# Side-chain substitutions in a minibinder against the chaperone Tir

The site considered here, on the molecular chaperone Tir from Terriglobia, posed a mixed chemical problem. Exposed nonpolar side chains lay beside a polar loop and a cluster of aspartates, so a binder had to cover greasy surface while replacing the water it stripped from polar groups.

The target sequence, possibly a single domain, was: MTATTSPQLGQIHALLAERGYQVSEPAADTLKITEVQSGVSLQAVLQGEILFLSLACITVPEAAITPEIMALMLAANNGISTSFFQLHDAGGGNVTVTLDNFCKLQEMGADDEDDILSCVHFLLVDVMAARHLLADLKG

The starting 77-residue minibinder was: NLISAFLSFFLYFKNSGILTELFRERFELIAKNKSKRQRKFVKRIAEFSNIFEAFAKGEISEEEAEEKFKEFLEELS

Predicted starting complex, target first:
């Protein structure tokens, strides 16, 4: 299945660039979004009406992702209130942990623009807490 | 894609019911920070935790879990 280069992806690109983010399109369905002052980058993928945003935190051996660590990632009181962690097979027995968010788009009206900007903001606000939470896994 | 990420996440937690409960609570927490129009969609993800757990336990296939998830997403479109 080809993720299409939709008019909506172009609109999202323009919105984020207008708000001062550095934006590029590394793939037809994907935006790379960089907050200029911090240098933090995240990726956004548009599939149908859902914009999925992902910020890489760490890549570790799969064995480091224990049930205790997974409970910590999910715990309501772990300092992350707006976003959620995901796990991605990175090959070679490794896993990449990302901090993710998403929104469902409805015709790219003004409410959709606010939802998109909120998703990006939430990830950027929580990135340092997320990376600190996972820092000991680098061992 | 979104559903593949959730299915992979549930495989890592070894079919623990406590992790399923924590997943639901996580998405209920996230919903509080969403606009009203997004909350219904996010809470629906929380409701799918049982499907993700069934997949991780081997009770349903990945294809069955993907079909169920897509059906609910289409209902929200």
């Amino acid at each position: 299945m080809t993720a299409t280069t939709s008019p909506q992806l172009g609109q999202i690109h323009a919105l984020l660039a207008e708000r001062g983010y550095q934006v590029s399109e590394p793939a037809a369905d994907t935006l790379k979004i960089t907050e200029v002052q911090s240098g933090v980058s995240l990726q956004a993928v548009l599939q149908g009406e859902i914009l999925f945003l992902s910020l890489a935190c760490i890549t570790v051996p799969e064995a480091a992702i224990t049930p205790e660590i997974m409970a910590l990632m999910l715990a309501a009181n772990n300092g992350i209130s707006t976003s959620f962690f995901q796990l991605h097979d990175a090959g070679g027995g490794n896993v990449t942990v990302t901090l993710d968010n998403f929104c469902k788009l409805q015709e790219m009206g003004a409410d959709d623009e606010d939802d998109i900007l909120s998703c990006v903001h939430f990830l950027l606000v929580d990135v340092m807490a997320a990376r600190h939470l996972l820092a000991d896994l680098k061992g | 894609n979104l559903i593949s990420a959730f299915l992979s996440f549930f495989l890592y937690f070894k079919n623990s019911g406590i992790l399923t409960e924590l997943f639901r609570e996580r998405f209920e927490l996230i919903a509080k920070n969403k606009s009203k129009r997004q909350r219904k969609f996010v809470k629906r993800i929380a409701e799918f935790s049982n499907i993700f757990e069934a997949f991780a336990k081997g009770e349903i296939s990945e294809e069955e879990a993907e079909e169920k998830f897509k059906e609910f997403l289409e209902e929200l479109s």

All structures and outcomes were computed predictions, and none came from a laboratory measurement. A script chose substitutions in the binder, and each candidate was compared with the template, the best design up to that point. Substitutions were carried forward only where stated.

## F9→L and L29→Q

This candidate seemed, as modelled, to bind less strongly than the template. Leucine at position 9 lost phenylalanine's contacts with target M73 and L74. Glutamine gained a hydrogen bond to the target's A76 backbone, but binder R26 lost its bonds to target L74, A75 and N78. Either substitution could have been responsible.

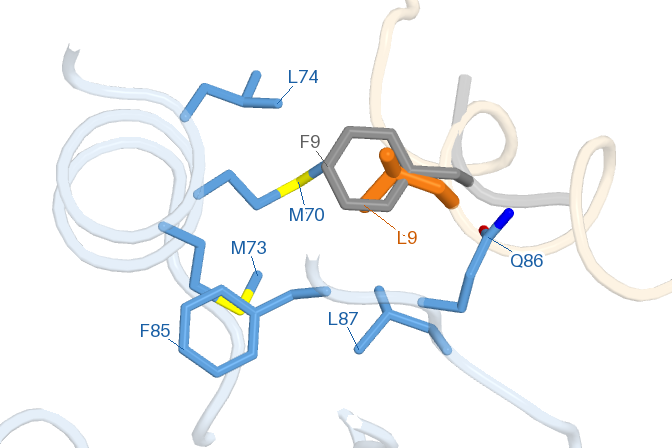
F9→L is shown with the old side chain in gray, the new in orange, and target residues including M70, L74 and L87 in blue. Throughout, dashed lines are the polar contacts of just the one model drawn; the text follows the consensus of the predictions, so the two can differ.

## R26→Y and L76→K

The predicted verdict on binding was much worse. Binder R26 had hydrogen-bonded to target N78 and the backbone of L74, A75, I80 and S83, while binder L76 had bonded through its backbone to target K104. The candidate could not be placed reliably, plausibly because tyrosine cannot reproduce arginine's spread of donors.

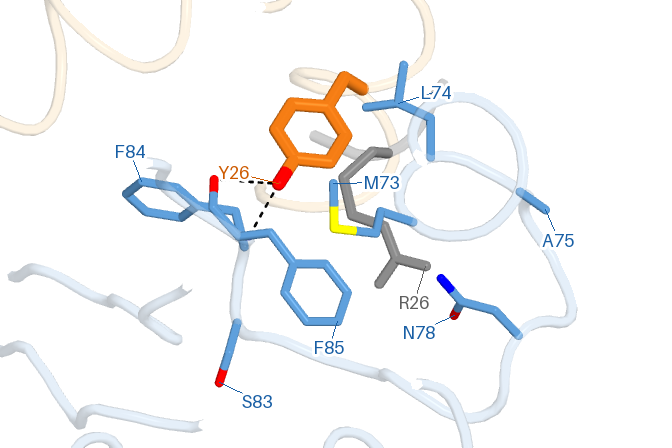
R26→Y is shown beside target L74, A75, N78 and S83.

## F6→L and Y12→N

In our computational screen, this pair was predicted to weaken binding. Binder F6 had rested on target F84 and Q86, whereas leucine only grazed Q86. Binder Y12 had covered target E62, M70, L87 and V95, and the small, polar asparagine retained only L87, suggesting a cost in nonpolar burial.

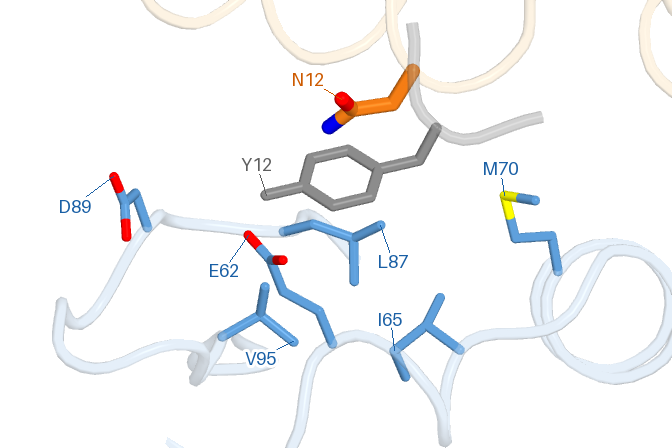
Y12→N is shown among target E62, M70, L87 and V95.

## K34→S and Q38→E

Modelled binding appeared far weaker, with no dependable placement. Binder K34 had hydrogen-bonded to target N101 and the F102 backbone, and binder Q38 to target D115 and the K104 backbone. Serine may have been too short, and glutamate may have been repelled by D115.

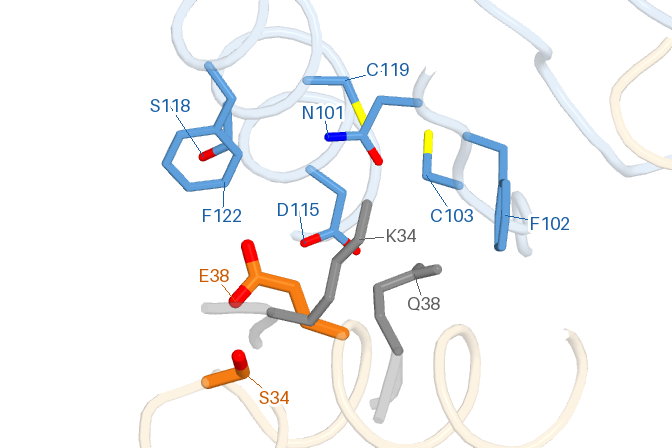
Q38→E and K34→S are overlaid on the template's pose near target N101, F102 and D115.

## R26→N and I30→N

The computed verdict was a large loss of binding, and the complex was left uncertain. Besides replacing the arginine, the pair removed the isoleucine that lay against target T82, S83 and F84. Asparagine probably offered neither the reach of one nor the nonpolar bulk of the other.

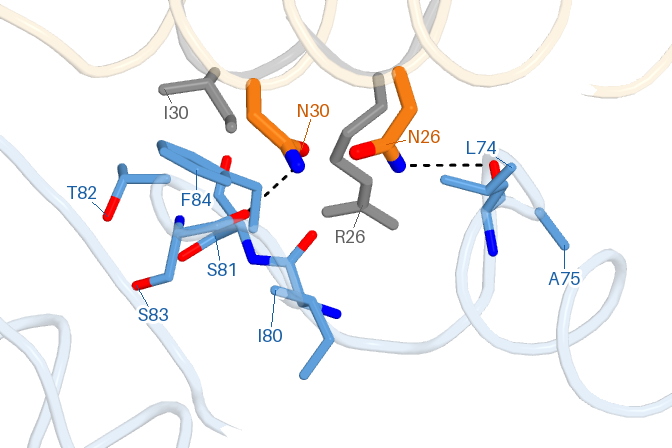
R26→N and I30→N are shown with target L74, I80, T82 and F84.

## F9→Y and S35→I

These substitutions were predicted to weaken binding sharply. Tyrosine added a hydroxyl to the ring facing target M70, M73, L74 and L87, while isoleucine removed the hydroxyl bonded to target D115. Without a credible complex, their effects could not be separated.

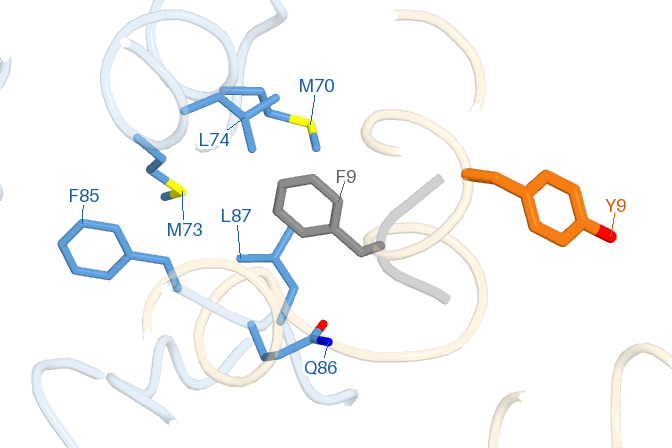
F9→Y is overlaid on the template's pose near target M70, L74 and L87.

## N1→L and F9→I

The variant seemed a weaker binder in the prediction. Leucine reached target F52, where asparagine had merely brushed Q47, and binder S8 gained contact with target L87. Isoleucine kept target L74 and L87 but lost M70 and M73.

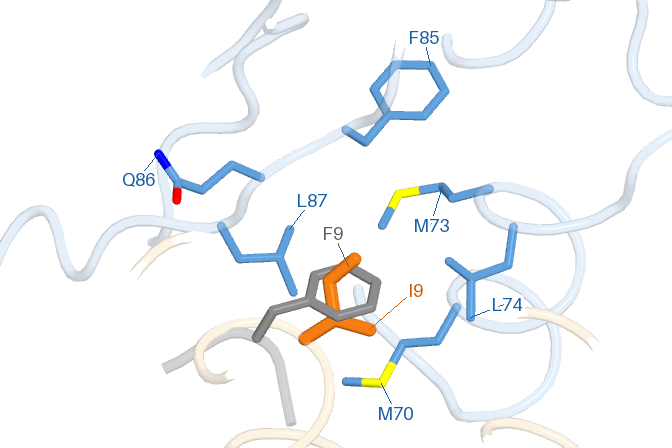
F9→I is shown with target M70, M73, L74 and L87.

## F9→W and K14→L

Predicted binding worsened. Tryptophan gave up phenylalanine's nonpolar partners to lie on target Q86 and hydrogen-bond to the F85 backbone, perhaps because it was too large for the original position. Binder F13 gained target L74, and position 14 made no lasting contact before or after.

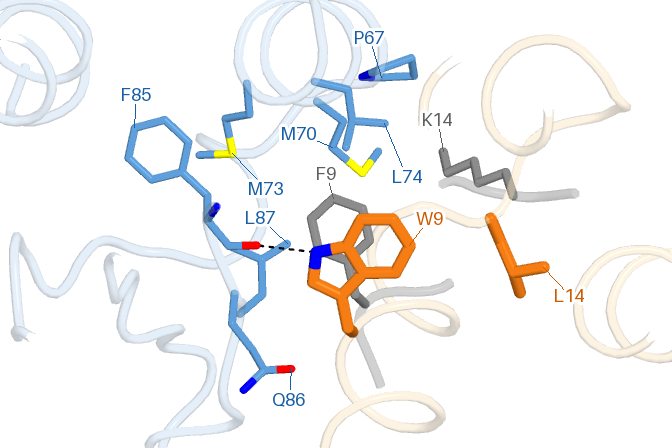
F9→W and K14→L are shown with target P67, M70, F85 and Q86.

## Y12→I and Q38→F

The screen predicted much weaker binding and gave no trustworthy arrangement. Isoleucine removed the ring covering target L87 and V95. Phenylalanine could not supply glutamine's hydrogen bonds to target K104 and D115, and either loss may have mattered.

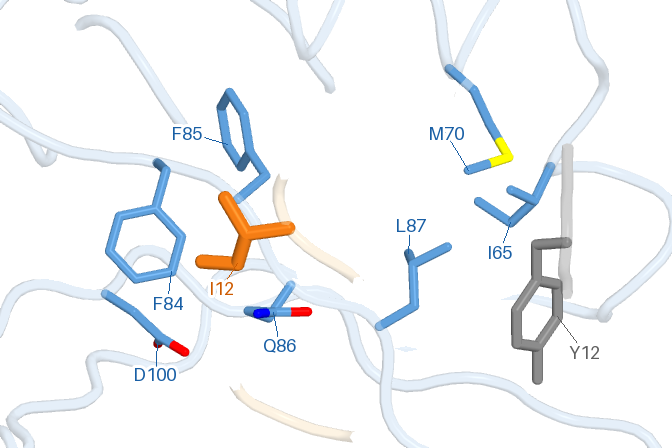
Y12→I is overlaid on the template's pose near target I65, M70 and L87.

## A5→N and Y12→F

As modelled, this variant appeared to bind about as strongly as the template. Asparagine, like alanine, only skimmed the target around Q86 and H88. Phenylalanine lost target M70 but kept E62, L87 and V95, suggesting that the ring at position 12 mattered more than its hydroxyl.

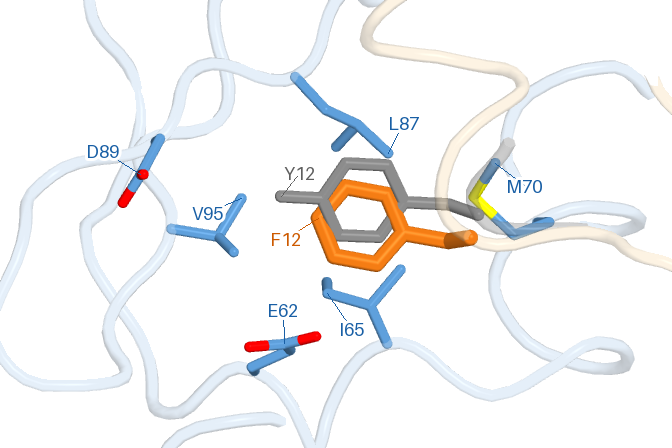
Y12→F is shown among target E62, M70, L87 and V95.

## A5→Y and R26→I

The computed verdict was far poorer binding, without a settled pose. Tyrosine added bulk near target Q86 and H88, while isoleucine had no side-chain donors for the target loop around N78. The result was again consistent with a need for arginine at position 26.

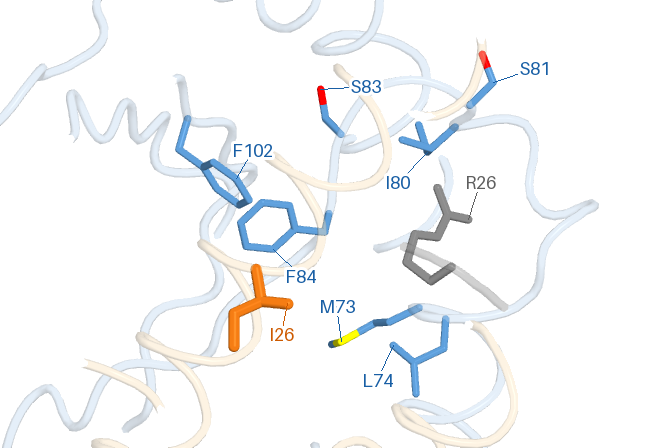
R26→I is overlaid on the template's pose near target L74, I80 and S83.

## I45→R and L76→W

This pair was predicted to weaken binding greatly, and no reliable complex emerged. Arginine put a charge where isoleucine had touched the ring of target F102, and tryptophan enlarged the residue beside target K104. Buried charge and crowding were both possible causes.

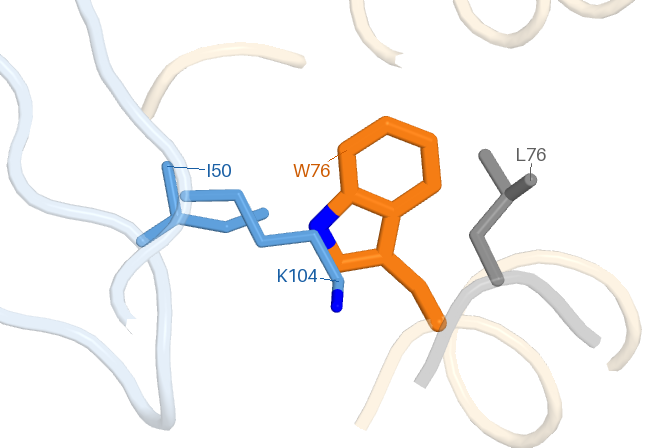
L76→W is overlaid on the template's pose beside target I50 and K104.

## A5→G and F6→S

Computed binding seemed about equal to the template's. Position 5 still brushed target Q86 and H88, but serine lost phenylalanine's packing against target F84 and Q86. That ring was apparently dispensable, which pointed to Y12→N as the likelier liability when it accompanied F6→L.

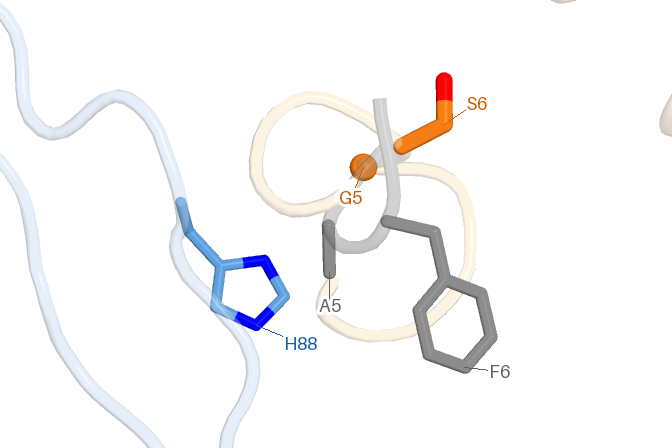
F6→S and A5→G are shown near target H88, with the template overlaid on the candidate's pose.

## F9→Y and F41→L

Predicted binding held steady. Tyrosine exchanged the nonpolar contacts of binder F9 for target Q86, and leucine kept target F102 while losing I50 and K104. The contacts did not explain this tolerance, but it cast suspicion on S35→I in the earlier candidate containing F9→Y.

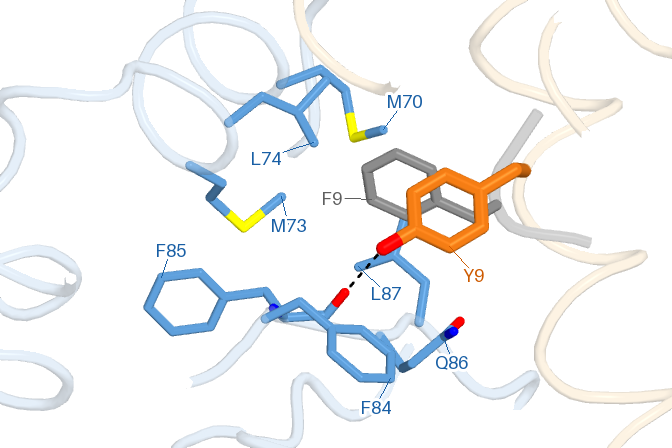
F9→Y is shown with target M70, L74, Q86 and L87.

## L2→D and K34→E

Our screen predicted a severe weakening and could not position the binder with confidence. Aspartate brought charge to the nonpolar target residues I50 and F52. Glutamate replaced the lysine bonded to target N101 and F102, and presumably could not serve as a donor there.

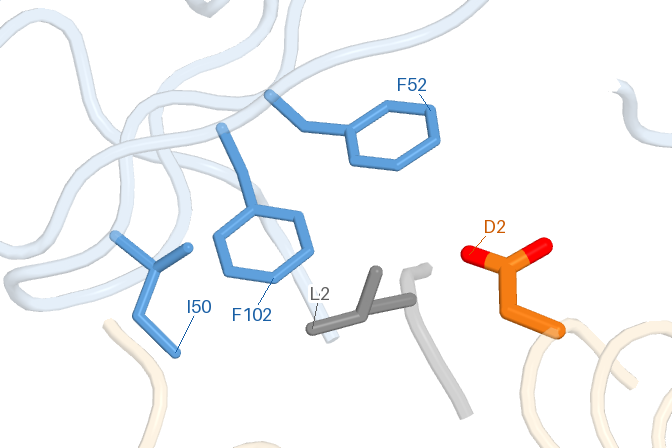
L2→D is overlaid on the template's pose beside target I50, F52 and F102.

## A5→N and N33→L

This candidate appeared to bind more strongly in the prediction, and it became the template. Unlike alanine, binder N5 hydrogen-bonded to target Q47, lay against F52 and made a backbone hydrogen bond with Q86. Leucine rested on target S81 and T82, giving up asparagine's S81 backbone bond and F122 contact. Binder R26 gained a bond to that S81 backbone while losing the one to target L74. Because A5→N had brought no gain alongside Y12→F, leucine may have contributed, although neither substitution was isolated.

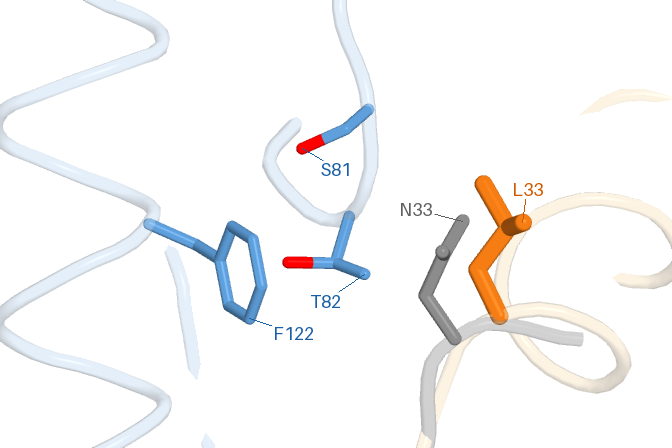
N33→L is shown with target S81, T82 and F122.

## S8→V and F13→I

The predicted verdict was improved binding, and both substitutions joined the template. Valine lost serine's hydrogen bond to the target's L87 backbone, and isoleucine only grazed target M70, on which phenylalanine had rested. Elsewhere, binder L2 gained target F102, binder F6 gained target Q86, and binder Y12 exchanged target E62 for I65. The benefit may therefore have been indirect, through a resettling of the first helix.

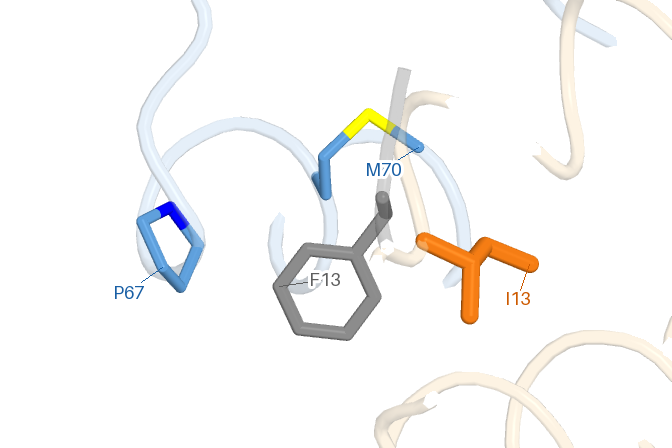
F13→I is shown near target P67 and M70.

## I3→Y and Q38→T

In the screen, this pair was predicted to weaken binding substantially. Position 3 had no persistent contact in either form. Threonine kept target C103 and the K104 backbone bond and added F102, but lost glutamine's packing and hydrogen bond with D115. It was probably too short to bridge the strand and the aspartate.

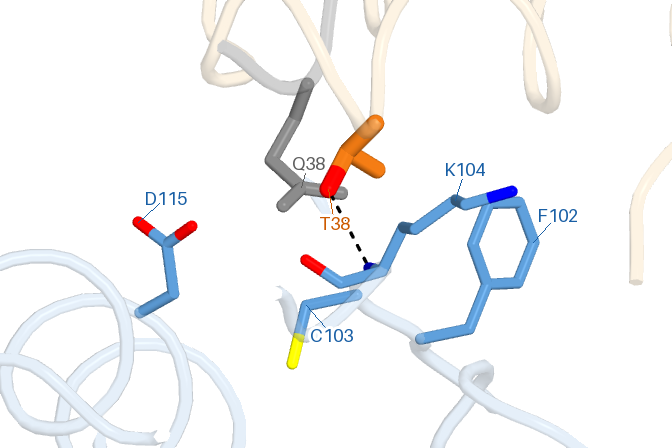
Q38→T is shown with target F102, C103, K104 and D115.

## The resulting design

The best design overall carried A5→N, S8→V, F13→I and N33→L. It was predicted to bind far better than the starting design, with a confidently modelled interface.

Its sequence was: NLISNFLVFFLYIKNSGILTELFRERFELIAKLKSKRQRKFVKRIAEFSNIFEAFAKGEISEEEAEEKFKEFLEELS

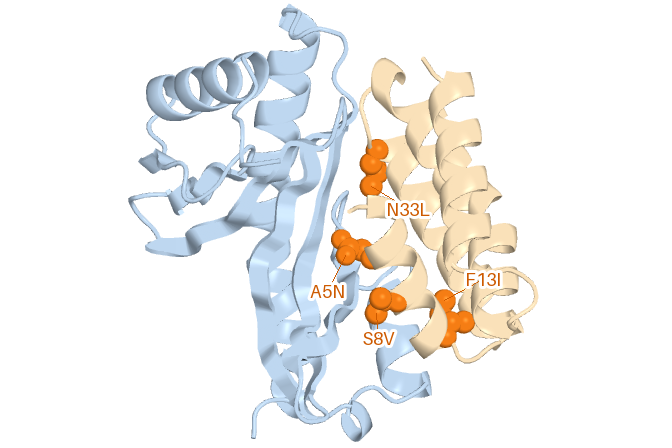
The final complex is shown with the target in pale blue, the binder in pale orange and the substituted side chains as orange spheres.

## What the predictions favored

The predictions favored long hydrogen-bond donors against the target's polar groups: binder R26 at the loop around target N78, binder K34 at target N101 and F102, and binder Q38 between target K104 and D115. Every candidate replacing one of these fared far worse, although each also carried a second substitution. Binder S35 and R37 met the target's aspartates with a hydroxyl and a positive charge.

Nonpolar side chains carried most of the remainder. Binder F9, Y12, L19 and L22 covered the surface around target M70, L74 and L87, while binder L2, F27, I30, F41 and V42 covered that around target I50, F84 and F102. Phenylalanine or tyrosine appeared to suit positions 9 and 12, whereas positions 6 and 41 could accept smaller residues. Binder N5 with L33, and V8 with I13, were favored as pairs. The predictions argued against shortening the donors, placing acidic or nonpolar groups where the binder hydrogen-bonded to target D115, and bringing charge onto the target's nonpolar patches.